# Designing a minibinder for a DUF192 domain-containing protein

The target was a DUF192 domain-containing protein from Acidobacteriota.

Target sequence: MTPLLLSLLLAATGTPDGGTVVAKGKAFLAEVASNPREQARGLMFRDRLAPDRCMIFIYPEDGYHSIWMKNCRISLDVVWITADGTVVETADNVPPCSPMKGDDCPSYGGTVPARHFVEFPAGTLKRLGLKKGDRIGWNLRLADGTAVEGGAKVPAEGAKARPAKKRTRK

Starting binder sequence: DKYLKILEKLLREVKDEKPKEILREIIRKYKEASPETKSMAAHAIRNFGIAAENGKPPTEISLKMLLELFQ

Here is the predicted structure of the unmutated complex.
């Protein structure tokens, strides 16, 4: 089943919003936070996030999107991206925050303007070699039924041309 | 309430009348909001504070989005 067919199946089954994020040739099943209520909740209270899952936070303007870990129970990897999907900032292995800290929970990242950001399971950035300057693609369906494609169109498999530091040049 | 303090500081700093008017409404709704609604808005209010400290004042669009949390 292709990533496009999977995305269409998610939309057809009545998933409120969702889609696919592609990074370094790997497809992630994405939850979408595209309105203020979804963005405020994020991944709060989650006890796990599967290795092939992520949440993408979509905004109409560039902003400083610091990650506040209040009520977050799991570690996360985070990338901040431009409107065209270029990674401008990363945070590796952002830890959960004790409920005893409440509002004293620390913030991470959001130090430069970014349009969107993506929260991945901890370890994802290292596993993929995903870093500043890389490009992320997405194909989403928002809660209002709007379909959104954006960022880089990086093939999930069969891609031949990779960054020069990959070993495929031998 | 530190989030109300952030909102009140933003209101003092914003120059344009439309964002000011939206901020006044946000403050009024925040004062009357349930603890659940205040908690939901806290993250966004924090980020507005961070943006303002980095020289990026709130915009009409971003404030309208914040106001939606009080609907």
């Amino acid at each position: 089943m292709t990533p496009l067919l999977l995305s269409l199946l998610l939309a057809a089954t009545g998933t409120p919003d969702g889609g696919t994020v592609v990074a370094k040739g790997k497809a992630f099943l994405a939850e979408v936070a595209s309105n203020p209520r979804e963005q405020a909740r994020g991944l709060m209270f989650r006890d796990r996030l599967a290795p092939d899952r992520c949440m993408i936070f979509i905004y109409p303007e560039d902003g400083y999107h610091s990650i506040w870990m209040k009520n977050c129970r799991i570690s996360l990897d985070v990338v901040w991206i431009t409107a065209d999907g270029t990674v401008v900032e990363t945070a590796d292995n952002v830890p959960p925050c004790s409920p005893m800290k409440g509002d004293d929970c620390p913030s991470y990242g959001g130090t430069v303007p970014a349009r969107h950001f993506v929260e991945f399971p901890a370890g994802t950035l290292k596993r993929l070699g995903l870093k500043k300057g890389d490009r992320i693609g997405w194909n989403l369906r928002l809660a209002d039924g709007t379909a959104v494609e954006g960022g880089a169109k990086v093939p999930a498999e069969g891609a031949k041309a990779r960054p020069a530091k990959k070993r495929t040049r031998k | 309430d530190k989030y109300l303090k952030i909102l009140e500081k933003l209101l003092r700093e914003v120059k344009d009348e439309k964002p000011k008017e939206i901020l006044r409404e946000i403050i009024r709704k925040y004062k009357e909001a349930s603890p659940e609604t205040k908690s939901m808005a806290a993250h966004a209010i924090r980020n507005f504070g961070i943006a303002a400290e980095n020289g990026k004042p709130p915009t009409e669009i971003s404030l309208k989005m914040l106001l939606e949390l009080f609907q």

All structures and binding effects described here came from calculation rather than experiment.

## Helix 4 and the loop before it

Round 1 tested L69K in binder helix 4. Leu69 had rested against target Pro36 and Arg37, with its backbone hydrogen-bonded to Arg37. The substitution was predicted to be severely damaging. The binder could no longer be placed reliably, perhaps because lysine replaced nonpolar packing with a positive charge beside an arginine.

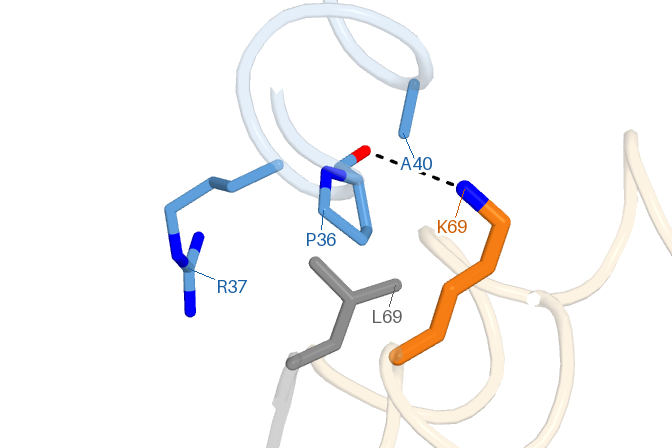
L69K near target Pro36, Arg37 and Ala40, with the old side chain in gray, the new one in orange and target residues in blue. Dashes in these pictures mark polar contacts in a single prediction; the description keeps to bonds found in a majority of the models.

In round 2, F70H replaced a binder phenylalanine that only grazed target Arg37. It was predicted to be tolerated, without enough benefit to replace the starting design as the template. Binder His70 found no lasting partner. Elsewhere, binder Thr37 gained a hydrogen bond to target Arg37 and binder Met40 met target Ala40, possibly offsetting the Arg37 contacts lost by binder Leu69 and Gln71.

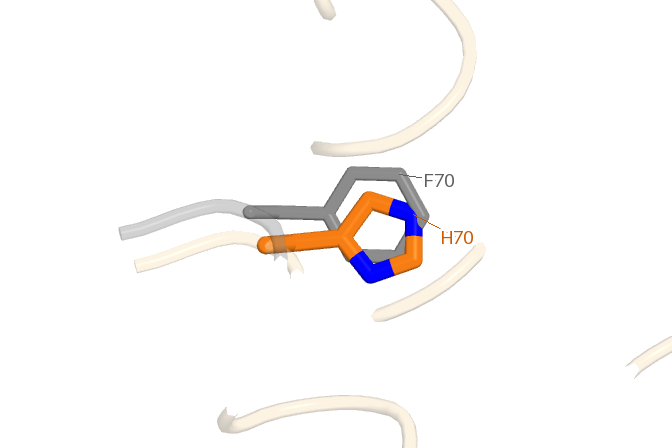
F70H, with no target residue near enough to be drawn.

Round 3 changed the same peripheral residue with F70Y. This was computed to be unfavorable. The tyrosine made no steady contact, and the backbone of binder Gln71 lost its hydrogen bond to target Arg37. F70H had also lost that bond, so this did not explain the difference.

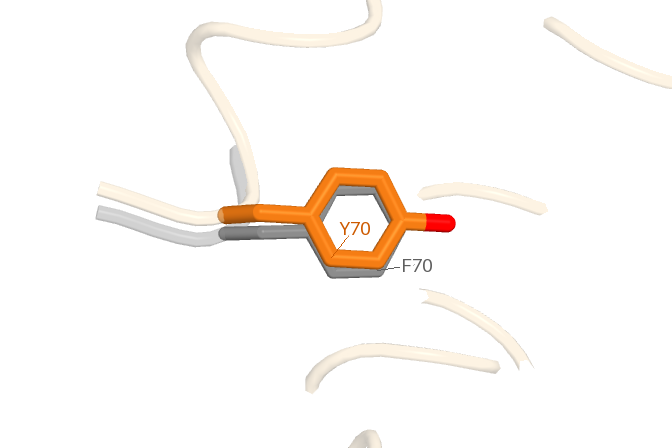
F70Y, shown without target residues because none lay close by.

Round 4 introduced E68N, where binder Glu68 had lain against target Pro36. The calculation disfavored it. Asn68 had no stable contact with the target, and the Gln71 backbone bond disappeared again. The shorter side chain probably could not reach the proline ring.

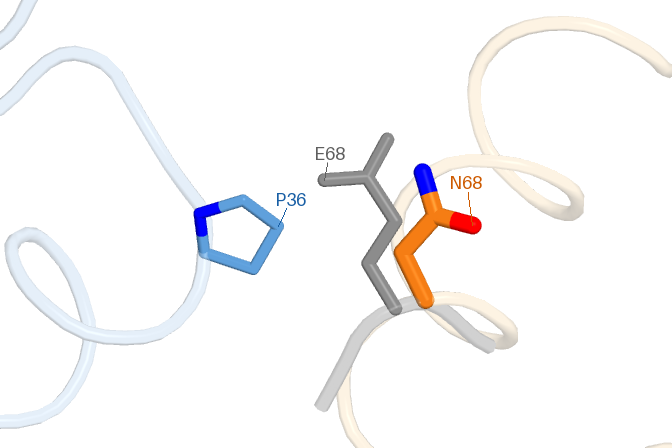
E68N beside target Pro36.

In round 5, T59S altered a binder loop residue that hydrogen-bonded to target Glu61. Predicted binding was essentially unchanged, and the template stayed. Serine kept the bond and binder Ser62 also bonded to Glu61, although the Gln71 backbone bond was lost. The hydroxyl at position 59 seemed to matter more than threonine's methyl group.

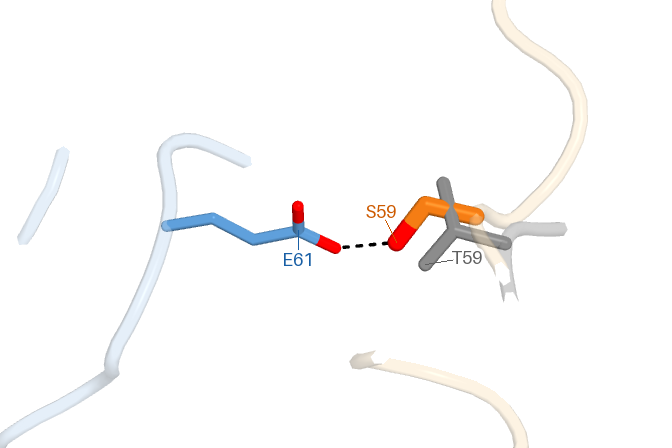
T59S beside target Glu61.

## Helix 3 against target Ser66 and Trp68

Round 6 tested R46M in binder helix 3. Arg46 had leaned on target Trp68 and hydrogen-bonded to target Ser107. The substitution was predicted to improve binding greatly, and this design became the template. Met46 only brushed Ser107, but binder His43 gained packing and a further hydrogen bond with target Ser66. The benefit may therefore have been indirect, with the histidine settling better beside its new neighbor.

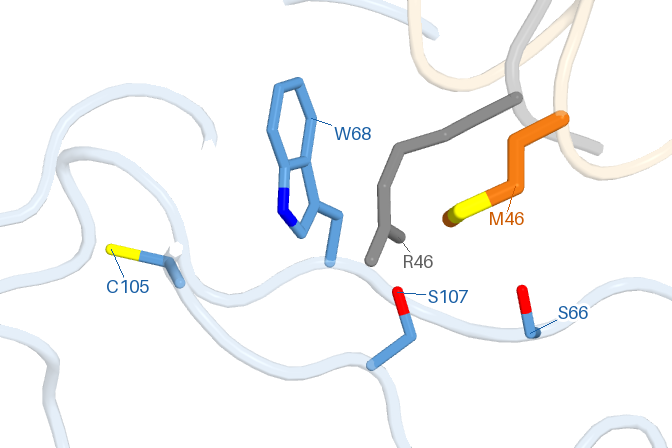
R46M among target Ser66, Trp68, Cys105 and Ser107.

Round 7 made H43N. Binder His43 had touched target Ser66 and Trp68, hydrogen-bonding to the serine's backbone and side chain. The calculation favored the substitution, and it was carried forward. Asn43 preserved those bonds and the Trp68 contact, while binder Asn47 gained a bond to the backbone of target Tyr64. A compact amide, able to donate and accept hydrogen bonds, plausibly let the helix fit this target loop more closely.

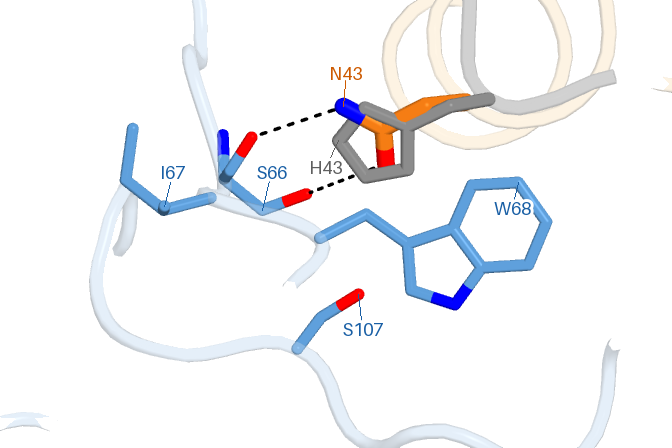
H43N facing target Ser66, Ile67, Trp68 and Ser107.

## Target Tyr64 and the surrounding surface

Round 8 combined M40I, N54S and E68R. Binder Met40 had skimmed target Arg37 and Ala40, and binder Asn54 had rested on target Tyr64. Binder Glu68 had contacted target Pro36 and, through its own backbone, Arg37. The combination was computed to be strongly unfavorable, and no dependable model of the complex emerged. Reversing a charge near Arg37 was a possible cause, but no single substitution could be blamed.

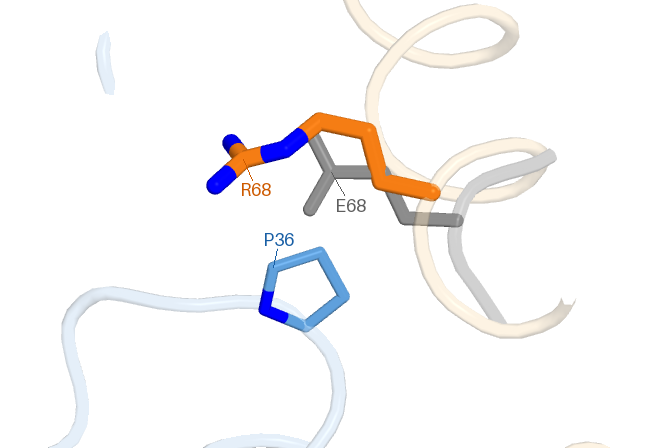
E68R, one of the combined substitutions, beside target Pro36.

Round 9 tested N54K alone, at the binder asparagine lying against target Tyr64. It was predicted to impair binding. Lysine still reached the tyrosine, but the backbone of binder Glu68 lost its bond to target Arg37, which binder Met40 now contacted. These distant changes suggested a shift in how the binder sat, without clearly explaining the penalty.

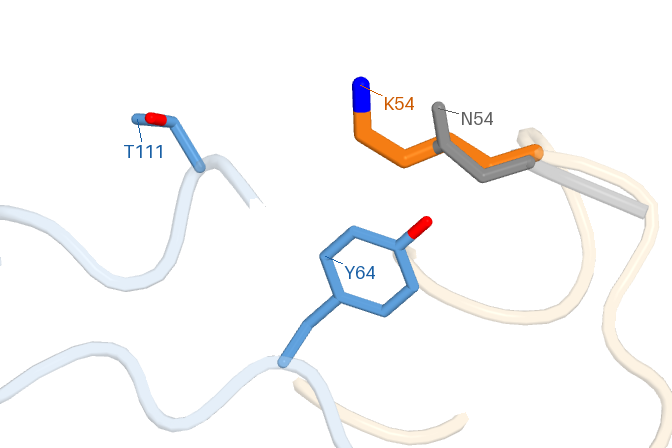
N54K near target Tyr64 and Thr111.

Round 10 brought together Y3R, M46R and K56V. Binder Tyr3, in helix 1, had lightly touched target Trp68, and binder loop residue Lys56 had grazed target Tyr64. Binder Met46 had no persistent contact in this template. The set was predicted to be advantageous and became the new template.

Arg3 had no steady partner, Val56 remained marginal to Tyr64, and the restored Arg46 now hydrogen-bonded to target Ser66. Binder Ser39 and Asn43 gained bonds to target Asp103 and Ser107, respectively. This richer polar network probably helped, though the credit could not be divided among the substitutions. Arginine at 46 may have suited a neighboring Asn43 better than the original histidine.

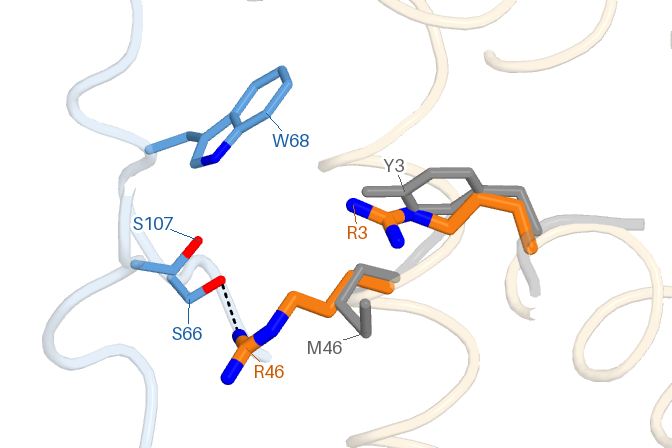
M46R and Y3R, with target Ser66, Trp68 and Ser107.

In round 11, N43S shortened the binder residue that bonded to target Ser66 and Ser107 and touched Trp68. The calculation found little difference, and Asn43 was retained. Serine kept only the Trp68 packing, and binder Ser39 lost its bond to target Asp103. The contacts did not explain why these losses cost so little.

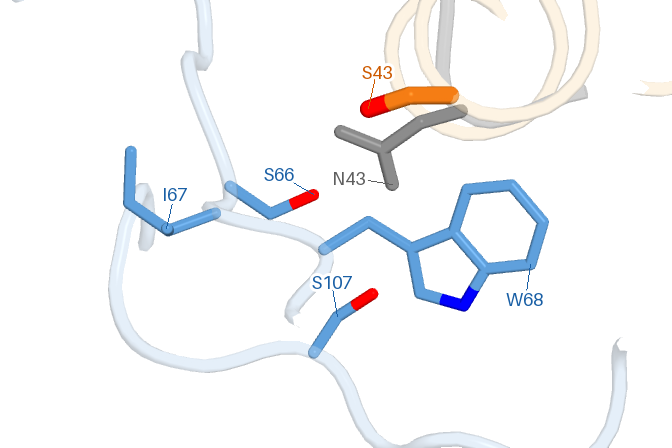
N43S facing target Ser66, Ile67, Trp68 and Ser107.

Round 12 tried I50R in helix 3, where binder Ile50 had sat against target Tyr64. It was predicted to be tolerated but was not adopted. Arginine kept that contact, reached target Gly110 and bonded to the backbones of target Gly109 and Gly110. Binder Arg3 formed a salt bridge with target Asp103, while binder Asn47 lost its packing against target Ser66. The cost of immobilizing a long side chain and removing water from its charge may have canceled the gains.

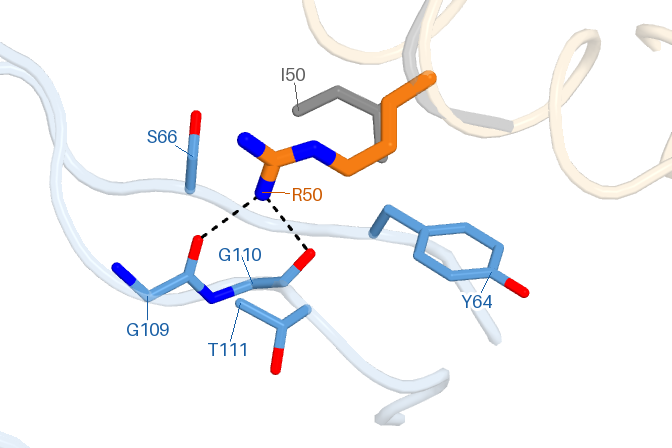
I50R among target Tyr64, Ser66, Gly109, Gly110 and Thr111.

## The surface from target Pro36 to Trp68

Round 13 combined V56Q, M65Y and L69E. Binder Val56 had scarcely met target Tyr64. In binder helix 4, Met65 had contacted target Pro36 and Pro60, and Leu69 had contacted target Pro36 and Arg37. The calculation strongly disfavored the set.

Gln56 lay against Tyr64 and bonded to the backbone of target Asp62. Tyr65 spread across target Asn35, Pro36, Gln39, Tyr59 and Pro60, bonding to Gln39 and the Ser34 backbone. Binder Met40 also reached target Ala40 and Arg41, but Glu69 kept only Pro36. Losing the nonpolar leucine was a plausible cause, consistent with L69K, although it was not isolated here. A larger contact area had not meant better predicted binding.

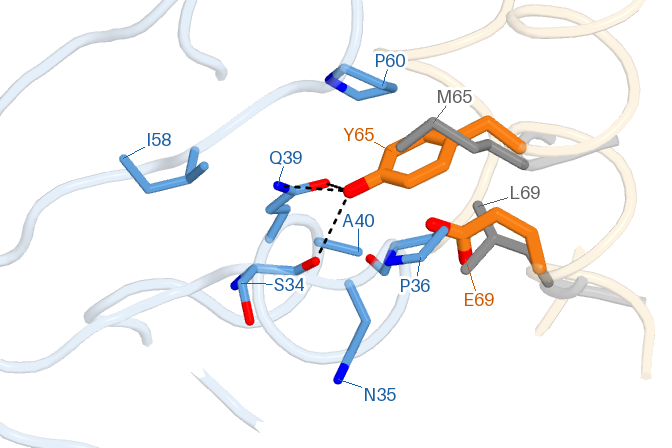
M65Y and L69E near target Ser34, Asn35, Pro36, Gln39 and Pro60.

Round 14 joined A42Y and N54M in helix 3 with I61R in helix 4. The original binder residues had touched target Trp68, Tyr64 and Glu61, respectively. Together the substitutions were predicted to be damaging. Each position kept its partner, Arg61 added target Pro60, and binder Arg3 paired with target Asp103. The extra bulk might have strained the fit, but the contacts revealed no clear cause.

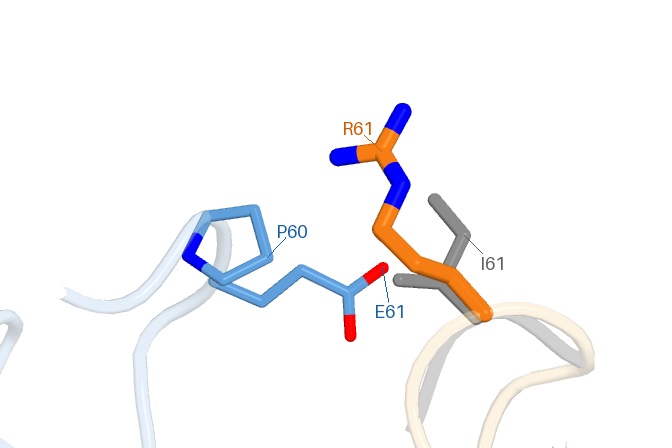
I61R, one of the combined substitutions, beside target Pro60 and Glu61.

Round 15 applied N54K to the current template, in which binder Asn54 still rested on target Tyr64. This time it was computed to be roughly neutral, and the template was kept. Lysine maintained the contact, and binder Arg3 formed its salt bridge with target Asp103. The contrast with round 9 suggested a dependence on context, perhaps because the nearby positive charge of binder Lys56 was now gone.

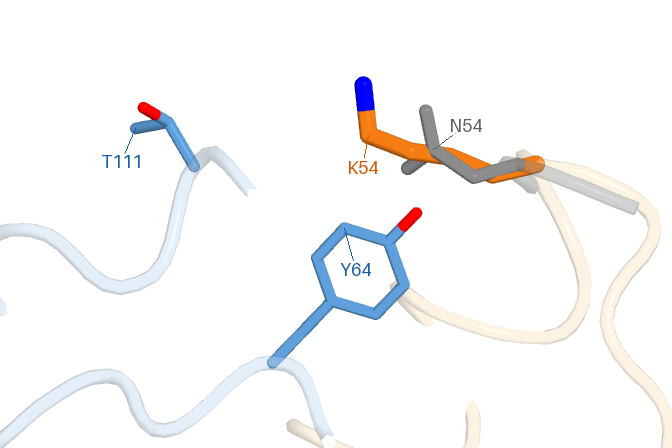
N54K in the later template, near target Tyr64 and Thr111.

Round 16 made A51L in helix 3, enlarging a binder alanine that touched target Tyr64. Binding was predicted to be impaired. Leucine still contacted the tyrosine, and the salt bridge between binder Arg3 and target Asp103 appeared again. No contact was lost, so crowding at the ring was only a tentative explanation.

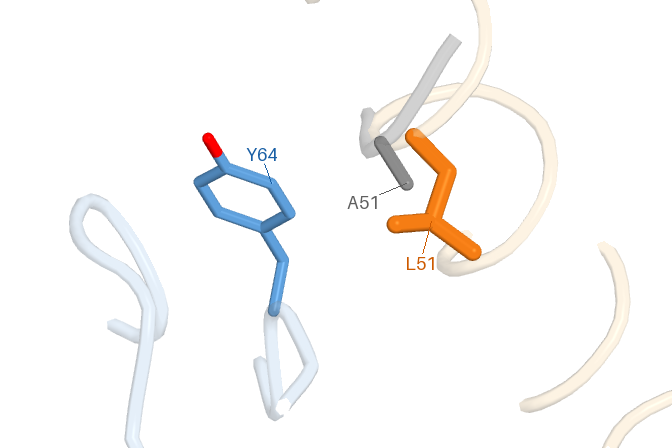
A51L beside target Tyr64.

## The interface as a whole

The best design came from round 10 and was predicted to bind far better than the start, with a confidently modeled interface. It carried Y3R, H43N and K56V, position 46 having returned to arginine.

Final binder sequence: DKRLKILEKLLREVKDEKPKEILREIIRKYKEASPETKSMAANAIRNFGIAAENGVPPTEISLKMLLELFQ

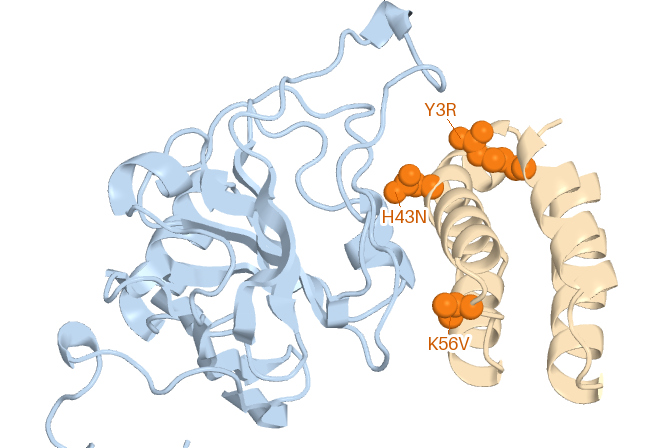
The final complex, with the target in pale blue, the binder in pale orange and side chains differing from the start as orange spheres.

The predictions favored a helix 3 that offered polar side chains to the target loop around Ser66. Binder Asn43, Arg46 and Asn47 hydrogen-bonded there, while binder Ser39 bonded to target Lys70 and Asp103. Position 43 suited a compact polar residue, with serine doing about as well as asparagine, whereas the choice of methionine or arginine at 46 appeared to depend on context. Around this center, binder Ala42 met target Trp68, and binder Ile50, Ala51 and Asn54 met target Tyr64. Alanine was preferred to leucine at 51, while 50 accepted arginine.

Beyond that helix, the favored designs kept a hydroxyl at binder position 59 and isoleucine at 61 for target Glu61. They also kept binder Met65, Glu68 and Leu69 against target Pro36 and its surroundings. The predictions argued against a charge at 69, asparagine at 68 or tyrosine at 70, and against adding bulk merely to collect more contacts.